Client: The target is a LAGLIDADG homing endonuclease domain-containing protein from Flavobacteriaceae: MIYTKYFSGLIAQYGRPNMSDTQFRLLMNIVHLEGRLEGINTIKRKLEGTREAHRFDIEYFNVHKKLTELTGNLPPESLKSRLFVT

The starting antibody Fv, numbered sequentially along each chain, is: VH: EVQLVESGGGLVKPGGSLRLSCAASGFTFSSSMMHWVRQTPEKRLEWVATIFGDGGSTYFPDSVKGRFTISRDNAKNSLYLQMNSLRAEDTAVYYCARSVYVPRRGYFYLMGVWGQGTTVTVSS VL: DIVMTQTPLSLSVTPGQPASISCKSSQRLLDFSGHSYLNWYLQKPGQSPQLLIYYASNRASGVPDRFSGSGSGTDFTLKISRVEAEDVGVYYCMQFLLPPYTFGGGTKVEIK

Modelled complex:
Amino acid sequence: MIYTKYFSGLIAQYGRPNMSDTQFRLLMNIVHLEGRLEGINTIKRKLEGTREAHRFDIEYFNVHKKLTELTGNLPPESLKSRLFVT
Amino acid sequence: EVQLVESGGGLVKPGGSLRLSCAASGFTFSSSMMHWVRQTPEKRLEWVATIFGDGGSTYFPDSVKGRFTISRDNAKNSLYLQMNSLRAEDTAVYYCARSVYVPRRGYFYLMGVWGQGTTVTVSS
Amino acid sequence: DIVMTQTPLSLSVTPGQPASISCKSSQRLLDFSGHSYLNWYLQKPGQSPQLLIYYASNRASGVPDRFSGSGSGTDFTLKISRVEAEDVGVYYCMQFLLPPYTFGGGTKVEIK
């Protein structure tokens, strides 16, 4: 969970930054989608080789696409300027 | 052993329709994400369609969206491509392809196994 | 759309010598999960494409270890440590990060 770890680490080191409501909602959405992907991956690992795994392939594809579009597929350090008020 | 065998290619006039089939064996078809990929006379590869194991989730590039339909019959281990309003630029060898699931990584990669292809020629 | 650019367009190699093929994407293929969404394929004469490398660096089952892939951002390389006669054909890279899924234009490898 590279986005969650990075931004949690920044907050732990430097305190809570100034963020607009829009920036805060964006950060929360990124963290939410990343958490959903990790949860889906955990379930898929447990269902390895079963027929039930395909239902989680659809959810994974959709959540992965949303997170990739939302972040522009940028590393978390490159998103810092989008998420923090100057 | 995984096998994918395409059929239904042929010569068709512009504006015509054609239905391709892909017979699958050697794997659990109903859980597999399947694709159509075409190779133009210039040897360029172009993704055409994707369908998930449930048969309800489908995806297409803009070049074929609205003209092509992908479907599957899991009871017959068969994948289909319905091509309508065909154009000269749809002339290609059409391959069906299977995505491969990598459980240890929690992901799959697209188009890991390909069929032998079937030729579609759209010409006046 | 993500544009995939392969170089060279063709490559003539003395048997037993190394070969290197470049694939460049118009945007990063390395995502937040640490995977680079790039595959390499070989199409031998008269055959359909076959997978060589998935996720930039992983050899597919049955692929000889003389094939290796590298890269993690926008610049990817397929290397053949010792080219053999059976390695002739057209090599394609493909990105599968975002639809539409797109292929490089191909690199033809020949024995001279």
């Amino acid at each position: 969970m590279i986005y969650t770890k990075y931004f949690s680490g920044l907050i732990a080191q430097y305190g809570r930054p100034n963020m607009s409501d829009t920036q805060f909602r964006l950060l929360m959405n990124i963290v939410h989608l990343e958490g959903r992907l990790e949860g889906i991956n955990t379930i898929k690992r447990k269902l390895e080789g079963t027929r039930e795994a395909h239902r989680f392939d659809i959810e994974y594809f959709n959540v992965h696409k949303k997170l990739t579009e939302l972040t522009g597929n940028l590393p978390p350090e490159s998103l810092k300027s989008r998420l923090f008020v100057t | 052993e995984v096998q994918l065998v395409e059929s239904g290619g042929g010569l068709v006039k512009p504006g015509g329709s054609l239905r391709l089939s892909c017979a699958a064996s050697g794997f659990t078809f109903s859980s597999s994400m399947m694709h159509w990929v075409r190779q133009t006379p210039e040897k360029r590869l172009e993704w055409v369609a994707t369908i998930f194991g449930d048969g309800g989730s489908t995806y297409f590039p803009d070049s074929v969206k609205g003209r092509f339909t992908i479907s599957r019959d899991n009871a017959k281990n068969s994948l289909y491509l319905q091509m309508n309003s065909l154009r000269a630029e749809d002339t290609a060898v059409y391959y069906c392809a299977r995505s491969v699931y990598v459980p240890r990584r929690g992901y799959f990669y697209l188009m890991g196994v390909w069929g032998q292809g079937t030729t579609v020629t759209v010409s006046s | 759309d993500i544009v995939m650019t392969q170089t060279p367009l063709s490559l003539s190699v003395t048997p037993g010598q190394p070969a290197s093929i470049s694939c460049k994407s118009s945007q990063r293929l390395l995502d937040f999960s640490g995977h680079s969404y790039l595959n390499w394929y070989l199409q031998k004469p008269g055959q359909s494409p076959q997978l060589l490398i998935y996720y930039a660096s992983n050899r597919a089952s049955g692929v000889p270890d003389r094939f290796s892939g590298s890269g993690s951002g926008t610049d990817f390389t397929l290397k053949i440590s010792r080219v053999e006669a059976e390695d002739v054909g057209v090599y394609y890279c493909m990105q599968f990060l975002l639809p539409p899924y797109t292929f490089g234009g191909g690199t033809k490898v020949e024995i001279k």

Consultant: Every structure and binding effect here comes from computation, not measurement.

Client: With H: and L: marking the antibody's heavy and light chains, and target residues unprefixed, what do L:D31Y and L:F32G do together?

Consultant: L:D31 hydrogen-bonds to H64, while L:F32 nestles among I2, Y3, L37, H64 and L67. The design underperforms its parent, the best design so far, in silico. No reliable pose emerges; losing either the ring or the hydrogen bond could be responsible.

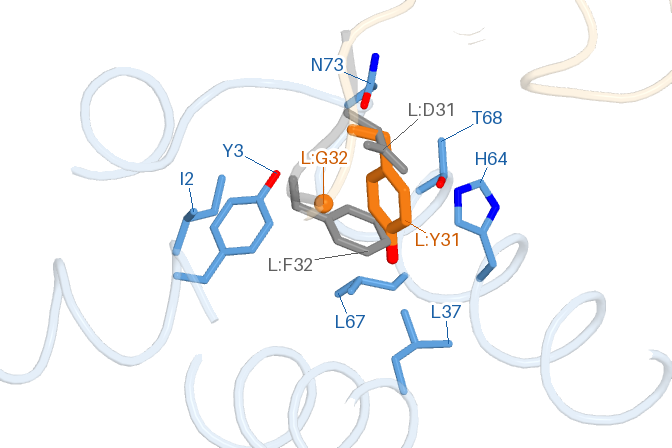
L:D31Y and L:F32G overlaid on the parent's pose near L37 and H64, with old side chains gray, new ones orange and target residues blue. These views use one predicted model apiece and draw its polar contacts as dashes; the discussion ignores those that don't recur across predictions.

Client: What about L:F32D alone, replacing that same ring?

Consultant: It underperforms in silico and cannot be placed confidently. A charged carboxylate probably suits this largely hydrophobic pocket poorly.

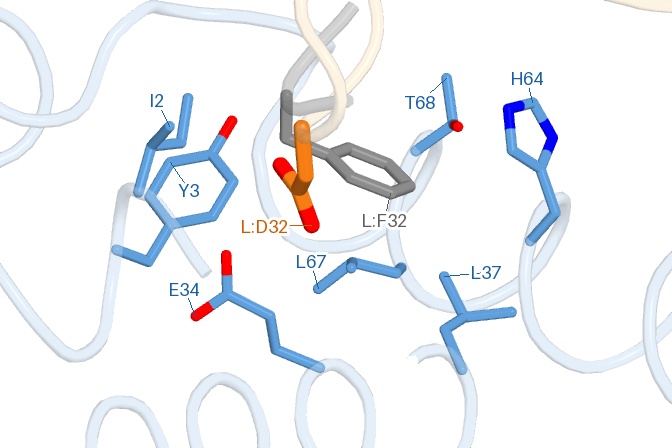
L:F32D overlaid on the parent's pose near I2, L37 and L67.

Client: And L:D31E, lengthening the acid that bonds to H64?

Consultant: This also underperforms in silico, leaving the pose uncertain. Since the charge is unchanged, aspartate's shorter reach may matter.

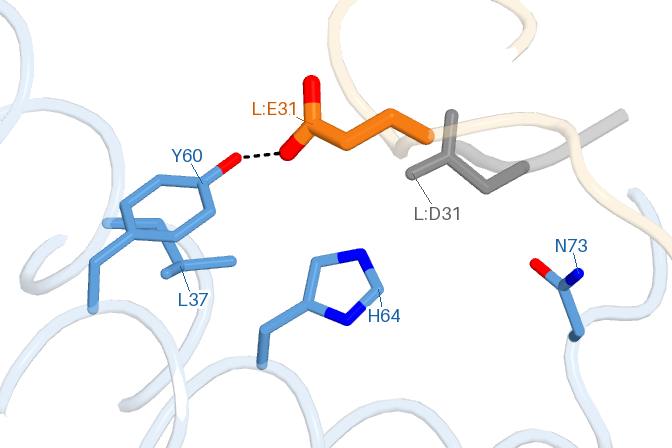
L:D31E with Y60, H64 and N73.

Client: H:D54 rests against I58, and L:L98 against T68. How do H:D54K and L:L98S fare?

Consultant: In silico, the pair underperforms, with no dependable pose. Charge reversal or lost leucine packing could explain it.

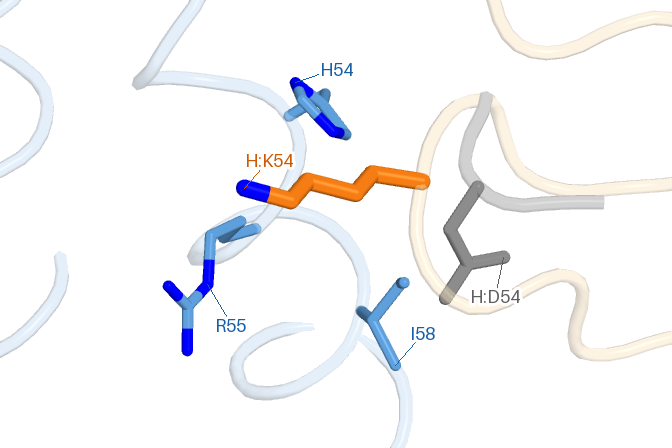
H:D54K overlaid on the parent's pose near H54, R55 and I58.

Client: H:Y109 has no steady target contact. What happens with H:Y109F?

Consultant: The design outperforms in silico and becomes the parent. H:F109 meets F61, and neighboring H:F108 gains Y60 and F61. Removing the hydroxyl may let these aromatic rings cluster more closely.

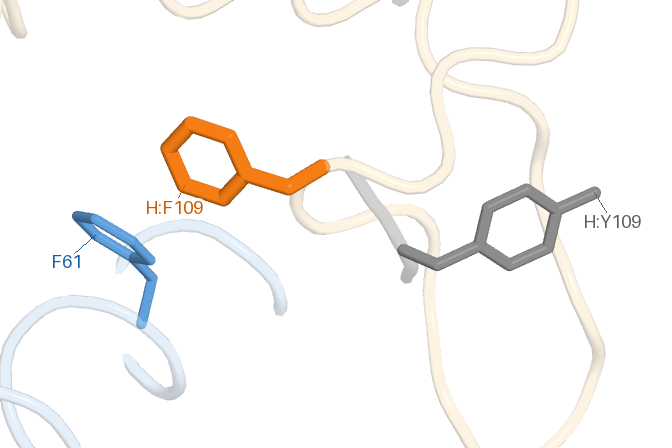
H:Y109F beside F61, with the old binder overlaid on the new pose.

Client: What about L:F32N in the L37 pocket, with L:L98Y at the T68 contact?

Consultant: That underperforms by a wide margin in silico, without a trustworthy pose. A small polar amide probably cannot replace the ring's packing, though the bulkier tyrosine may contribute.

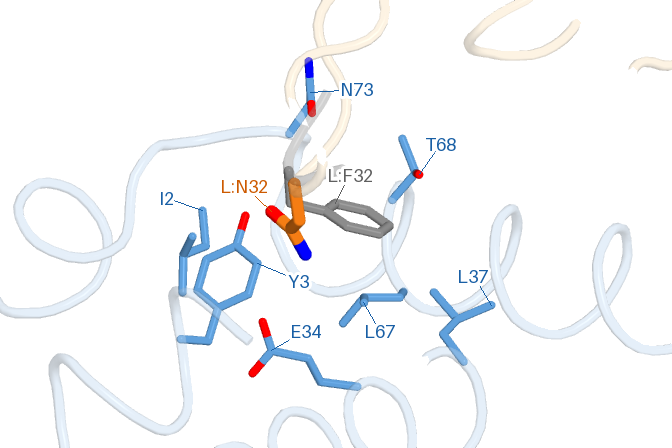
L:F32N overlaid on the parent's pose near I2, L37 and L67.

Client: And H:Y59A with L:Y37I?

Consultant: H:Y59 lies against F61 and hydrogen-bonds to N62; L:Y37 both touches and hydrogen-bonds to H64. The design greatly underperforms in silico, and its placement is unresolved. Removing both rings likely strips support along this target helix.

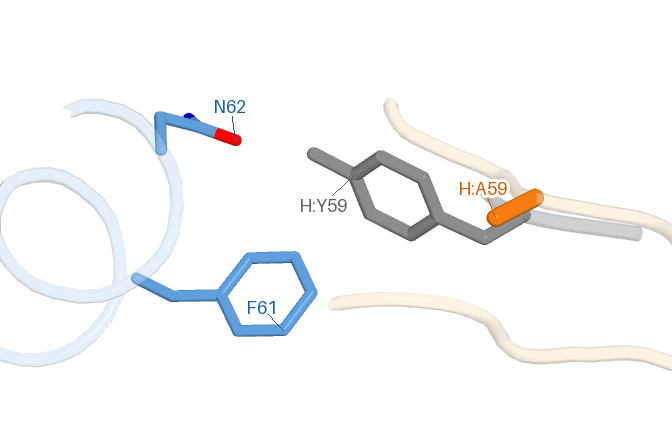
H:Y59A overlaid on the parent's pose near F61 and N62.

Client: H:Y101 only grazes A53, H54 and D57. What if H:Y101R accompanies L:Y37F, at the H64 contact?

Consultant: Together they outperform the parent in silico, and both carry forward. H:R101 forms a salt bridge with D57, despite the positive K44 nearby, and H:Y107 also reaches D57. L:F37 still touches H64 but loses the hydrogen bond. The salt bridge is a plausible benefit, although this design cannot separate the swaps.

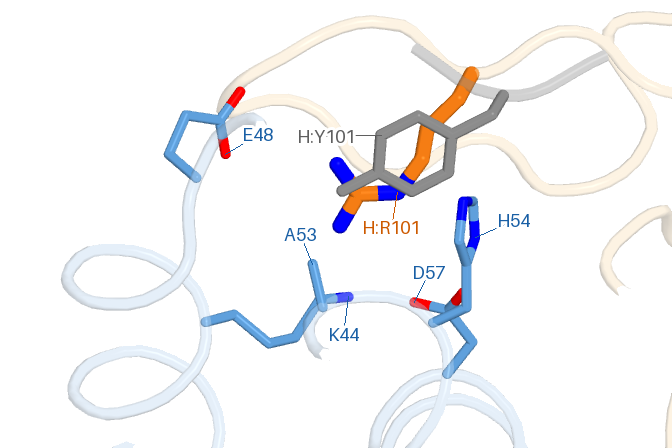
H:Y101R with K44, A53 and D57.

Client: Neither L:S36 nor L:F96 steadily touches the target. What do L:S36D and L:F96Q do?

Consultant: This design outperforms in silico, so it is the new parent. Neither new residue makes steady contact. Elsewhere, H:S57 gains I58, H:F108 gains K44, and H:R101 hydrogen-bonds to the A53 backbone, while H:Y107 leaves D57 and L:F37 leaves H64. The contacts offer no direct explanation; the loops may settle differently.

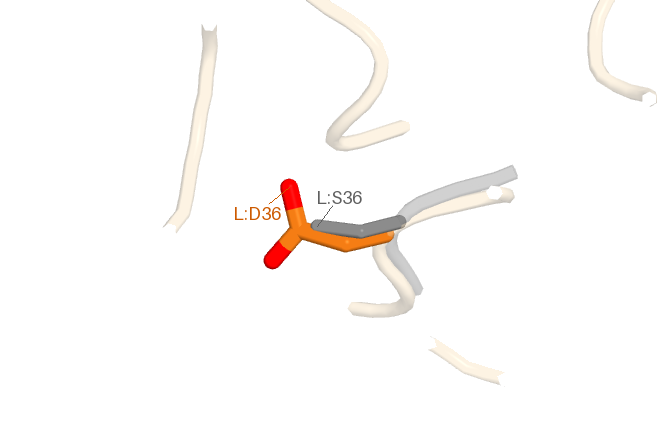
L:S36D, with no target residue close enough to draw.

Client: H:F108 now lies against K44, D57, Y60 and F61. How about H:F108Y?

Consultant: It underperforms in silico. The tyrosine holds no steady contact, and L:Y101 loses F61. There may be no room or bonding partner for the added hydroxyl.

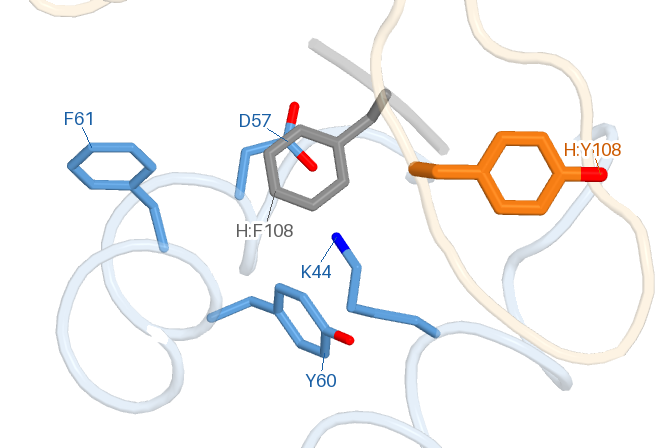
H:F108Y with K44, D57, Y60 and F61.

Client: And L:F32L? The ring currently touches I2, Y3, L37, H64, L67 and T68.

Consultant: Leucine underperforms in silico. It keeps only L37 and L67, and H:F108 loses K44, D57 and Y60. Hydrophobicity alone seems insufficient without the ring's size and shape.

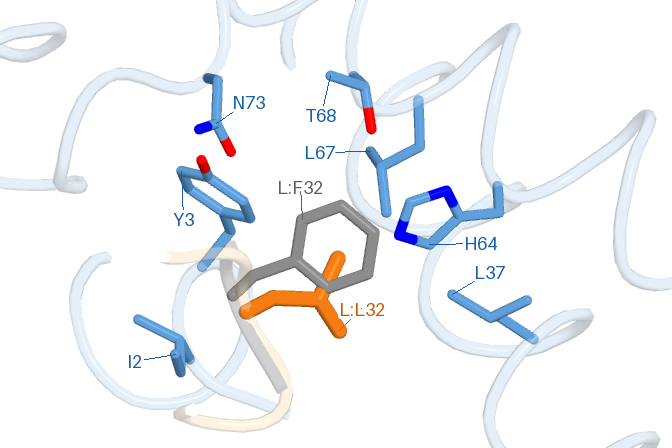
L:F32L with I2, Y3, L37, H64 and L67.

Client: What does L:F32Y do in that same pocket?

Consultant: It outperforms the parent in silico and is kept. L:Y32 fits against I2, E34, L37, H64 and L67 and hydrogen-bonds to N41 and Y60. H:R104 gains a backbone hydrogen bond to E48, and L:F37 regains H64. Tyrosine apparently preserves the aromatic fit while reaching polar partners.

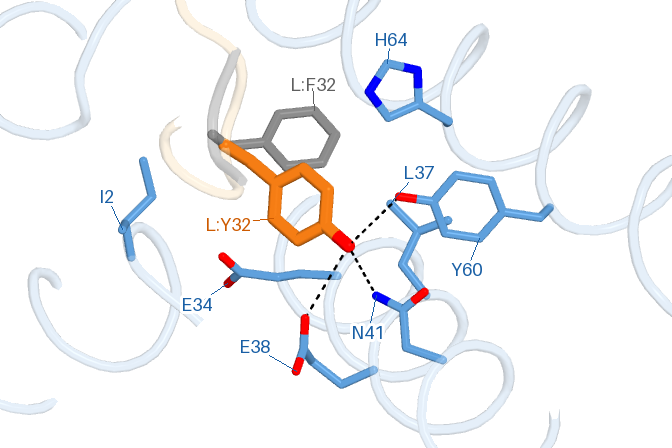
L:F32Y with L37, N41, Y60 and H64.

Client: What about the reversions H:R101Y and H:F109Y?

Consultant: H:R101 engages A53 and D57, whereas H:F109 now lacks steady contact. In silico, the reverted design underperforms. H:Y101 touches H54 and H:Y109 touches F61, but H:F108 loses K44 and L:Y101 loses F61. The missing salt bridge is a likely cost, though both swaps may matter.

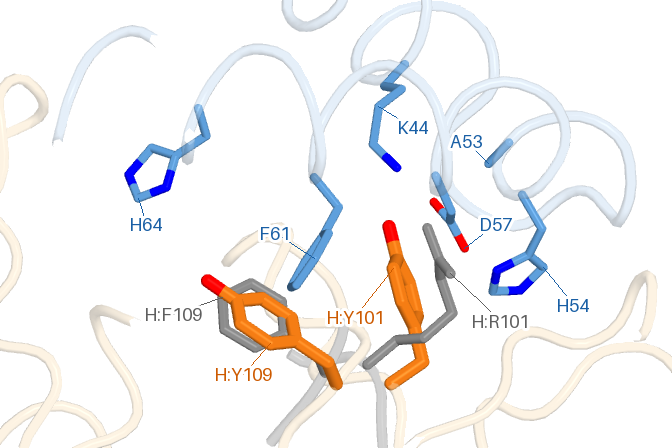
H:R101Y and H:F109Y with A53, H54, D57 and F61.

Client: H:D54 touches I58, and L:L97 touches T68 and N73. How do H:D54I and L:L97T fare?

Consultant: They underperform heavily in silico, and no convincing pose results. Either branched side chain might disturb its loop, or threonine might lose leucine's packing; the cause remains open.

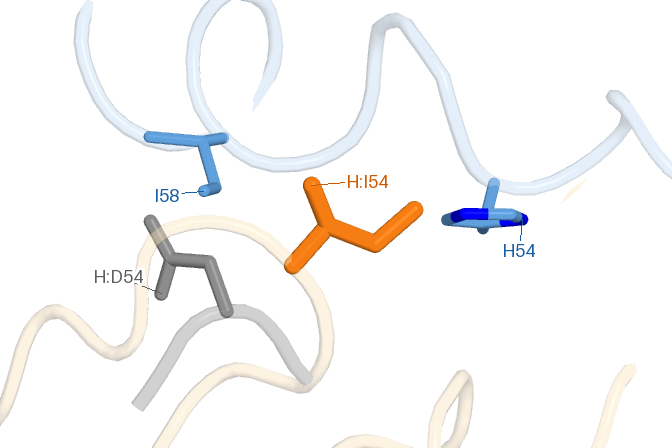
H:D54I overlaid on the parent's pose near H54 and I58.

Client: And L:Y32S, replacing the pocket residue that bonds to N41 and Y60?

Consultant: Serine underperforms in silico, touching only I2 and Y3. Without the ring, its hydroxyl presumably cannot reach those partners.

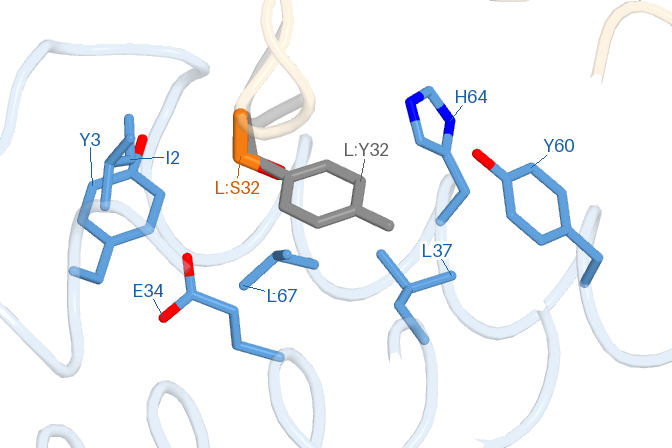
L:Y32S with I2, Y3, L37 and Y60.

Client: What about H:R101W, at the contact with A53 and D57?

Consultant: The design underperforms its parent in silico. Tryptophan leans on K44 and H:Y107 gains Y60, but the salt bridge disappears and H:F108 loses D57, Y60 and F61. As with tyrosine here, aromatic bulk seems a poor substitute for positive charge.

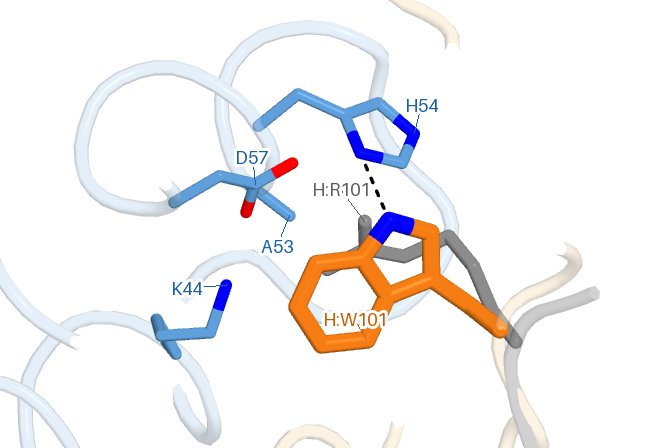
H:R101W with K44, A53 and D57.

Client: And H:R101Y with L:Y32G, changing both the D57 partner and the pocket ring?

Consultant: In silico, this underperforms by far. H:Y101 has no steady contact and L:G32 merely brushes I2. F61 trades H:F108 and L:Y101 for H:F109 and L:P99. Losing both anchors probably compounds the damage.

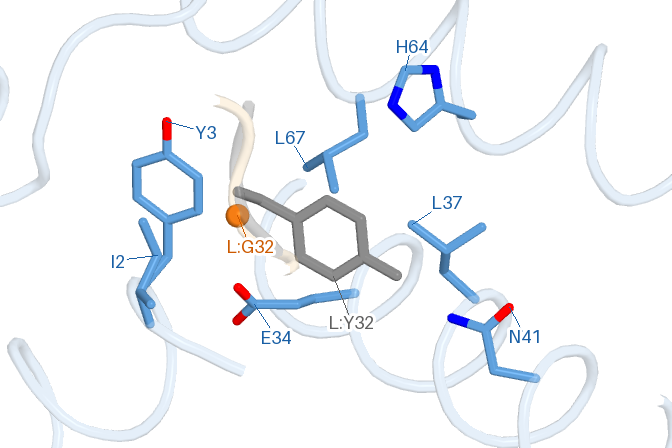
L:Y32G with I2, L37, N41 and H64.

Client: Which design comes out best overall?

Consultant: The one carrying H:Y101R, H:Y109F, L:F32Y, L:S36D, L:Y37F and L:F96Q. It far outperforms the start in silico, with a confidently predicted interface: VH: EVQLVESGGGLVKPGGSLRLSCAASGFTFSSSMMHWVRQTPEKRLEWVATIFGDGGSTYFPDSVKGRFTISRDNAKNSLYLQMNSLRAEDTAVYYCARSVRVPRRGYFFLMGVWGQGTTVTVSS VL: DIVMTQTPLSLSVTPGQPASISCKSSQRLLDYSGHDFLNWYLQKPGQSPQLLIYYASNRASGVPDRFSGSGSGTDFTLKISRVEAEDVGVYYCMQQLLPPYTFGGGTKVEIK

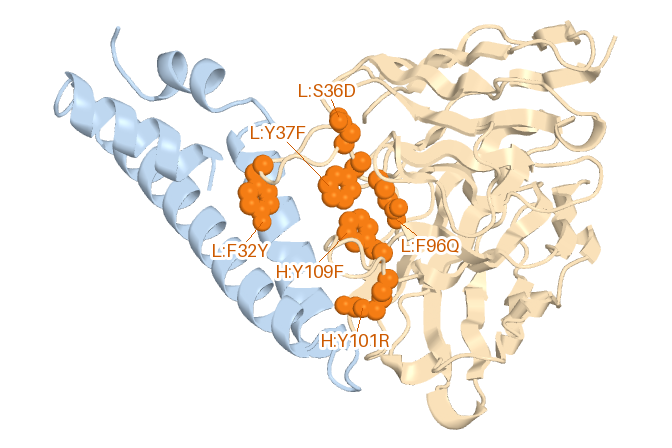
The final complex, with the target pale blue, the binder pale orange and changed side chains as orange spheres.

Client: So what does this target want from a binder?

Consultant: The predictions favor an aromatic ring at L:32, especially tyrosine, filling the pocket by L37 and L67 while bonding to N41 and Y60. They favor arginine at H:101 opposite D57, and phenylalanine over tyrosine at H:108, against Y60 and F61, and at neighboring H:109. At L:31, aspartate is preferred to glutamate beside H64.

The best design also retains H:Y59 on F61 and N62, H:D54 on I58, and L:L97 and L:L98 on T68. These positions change only in paired swaps, so their individual worth is uncertain, as is that of L:D36, L:F37 and L:Q96.

The predictions argue against small or nonaromatic residues at L:32 and aromatic replacements for H:R101. An added hydroxyl appears useful in the pocket, where polar partners await it, but is best avoided at H:108 and H:109.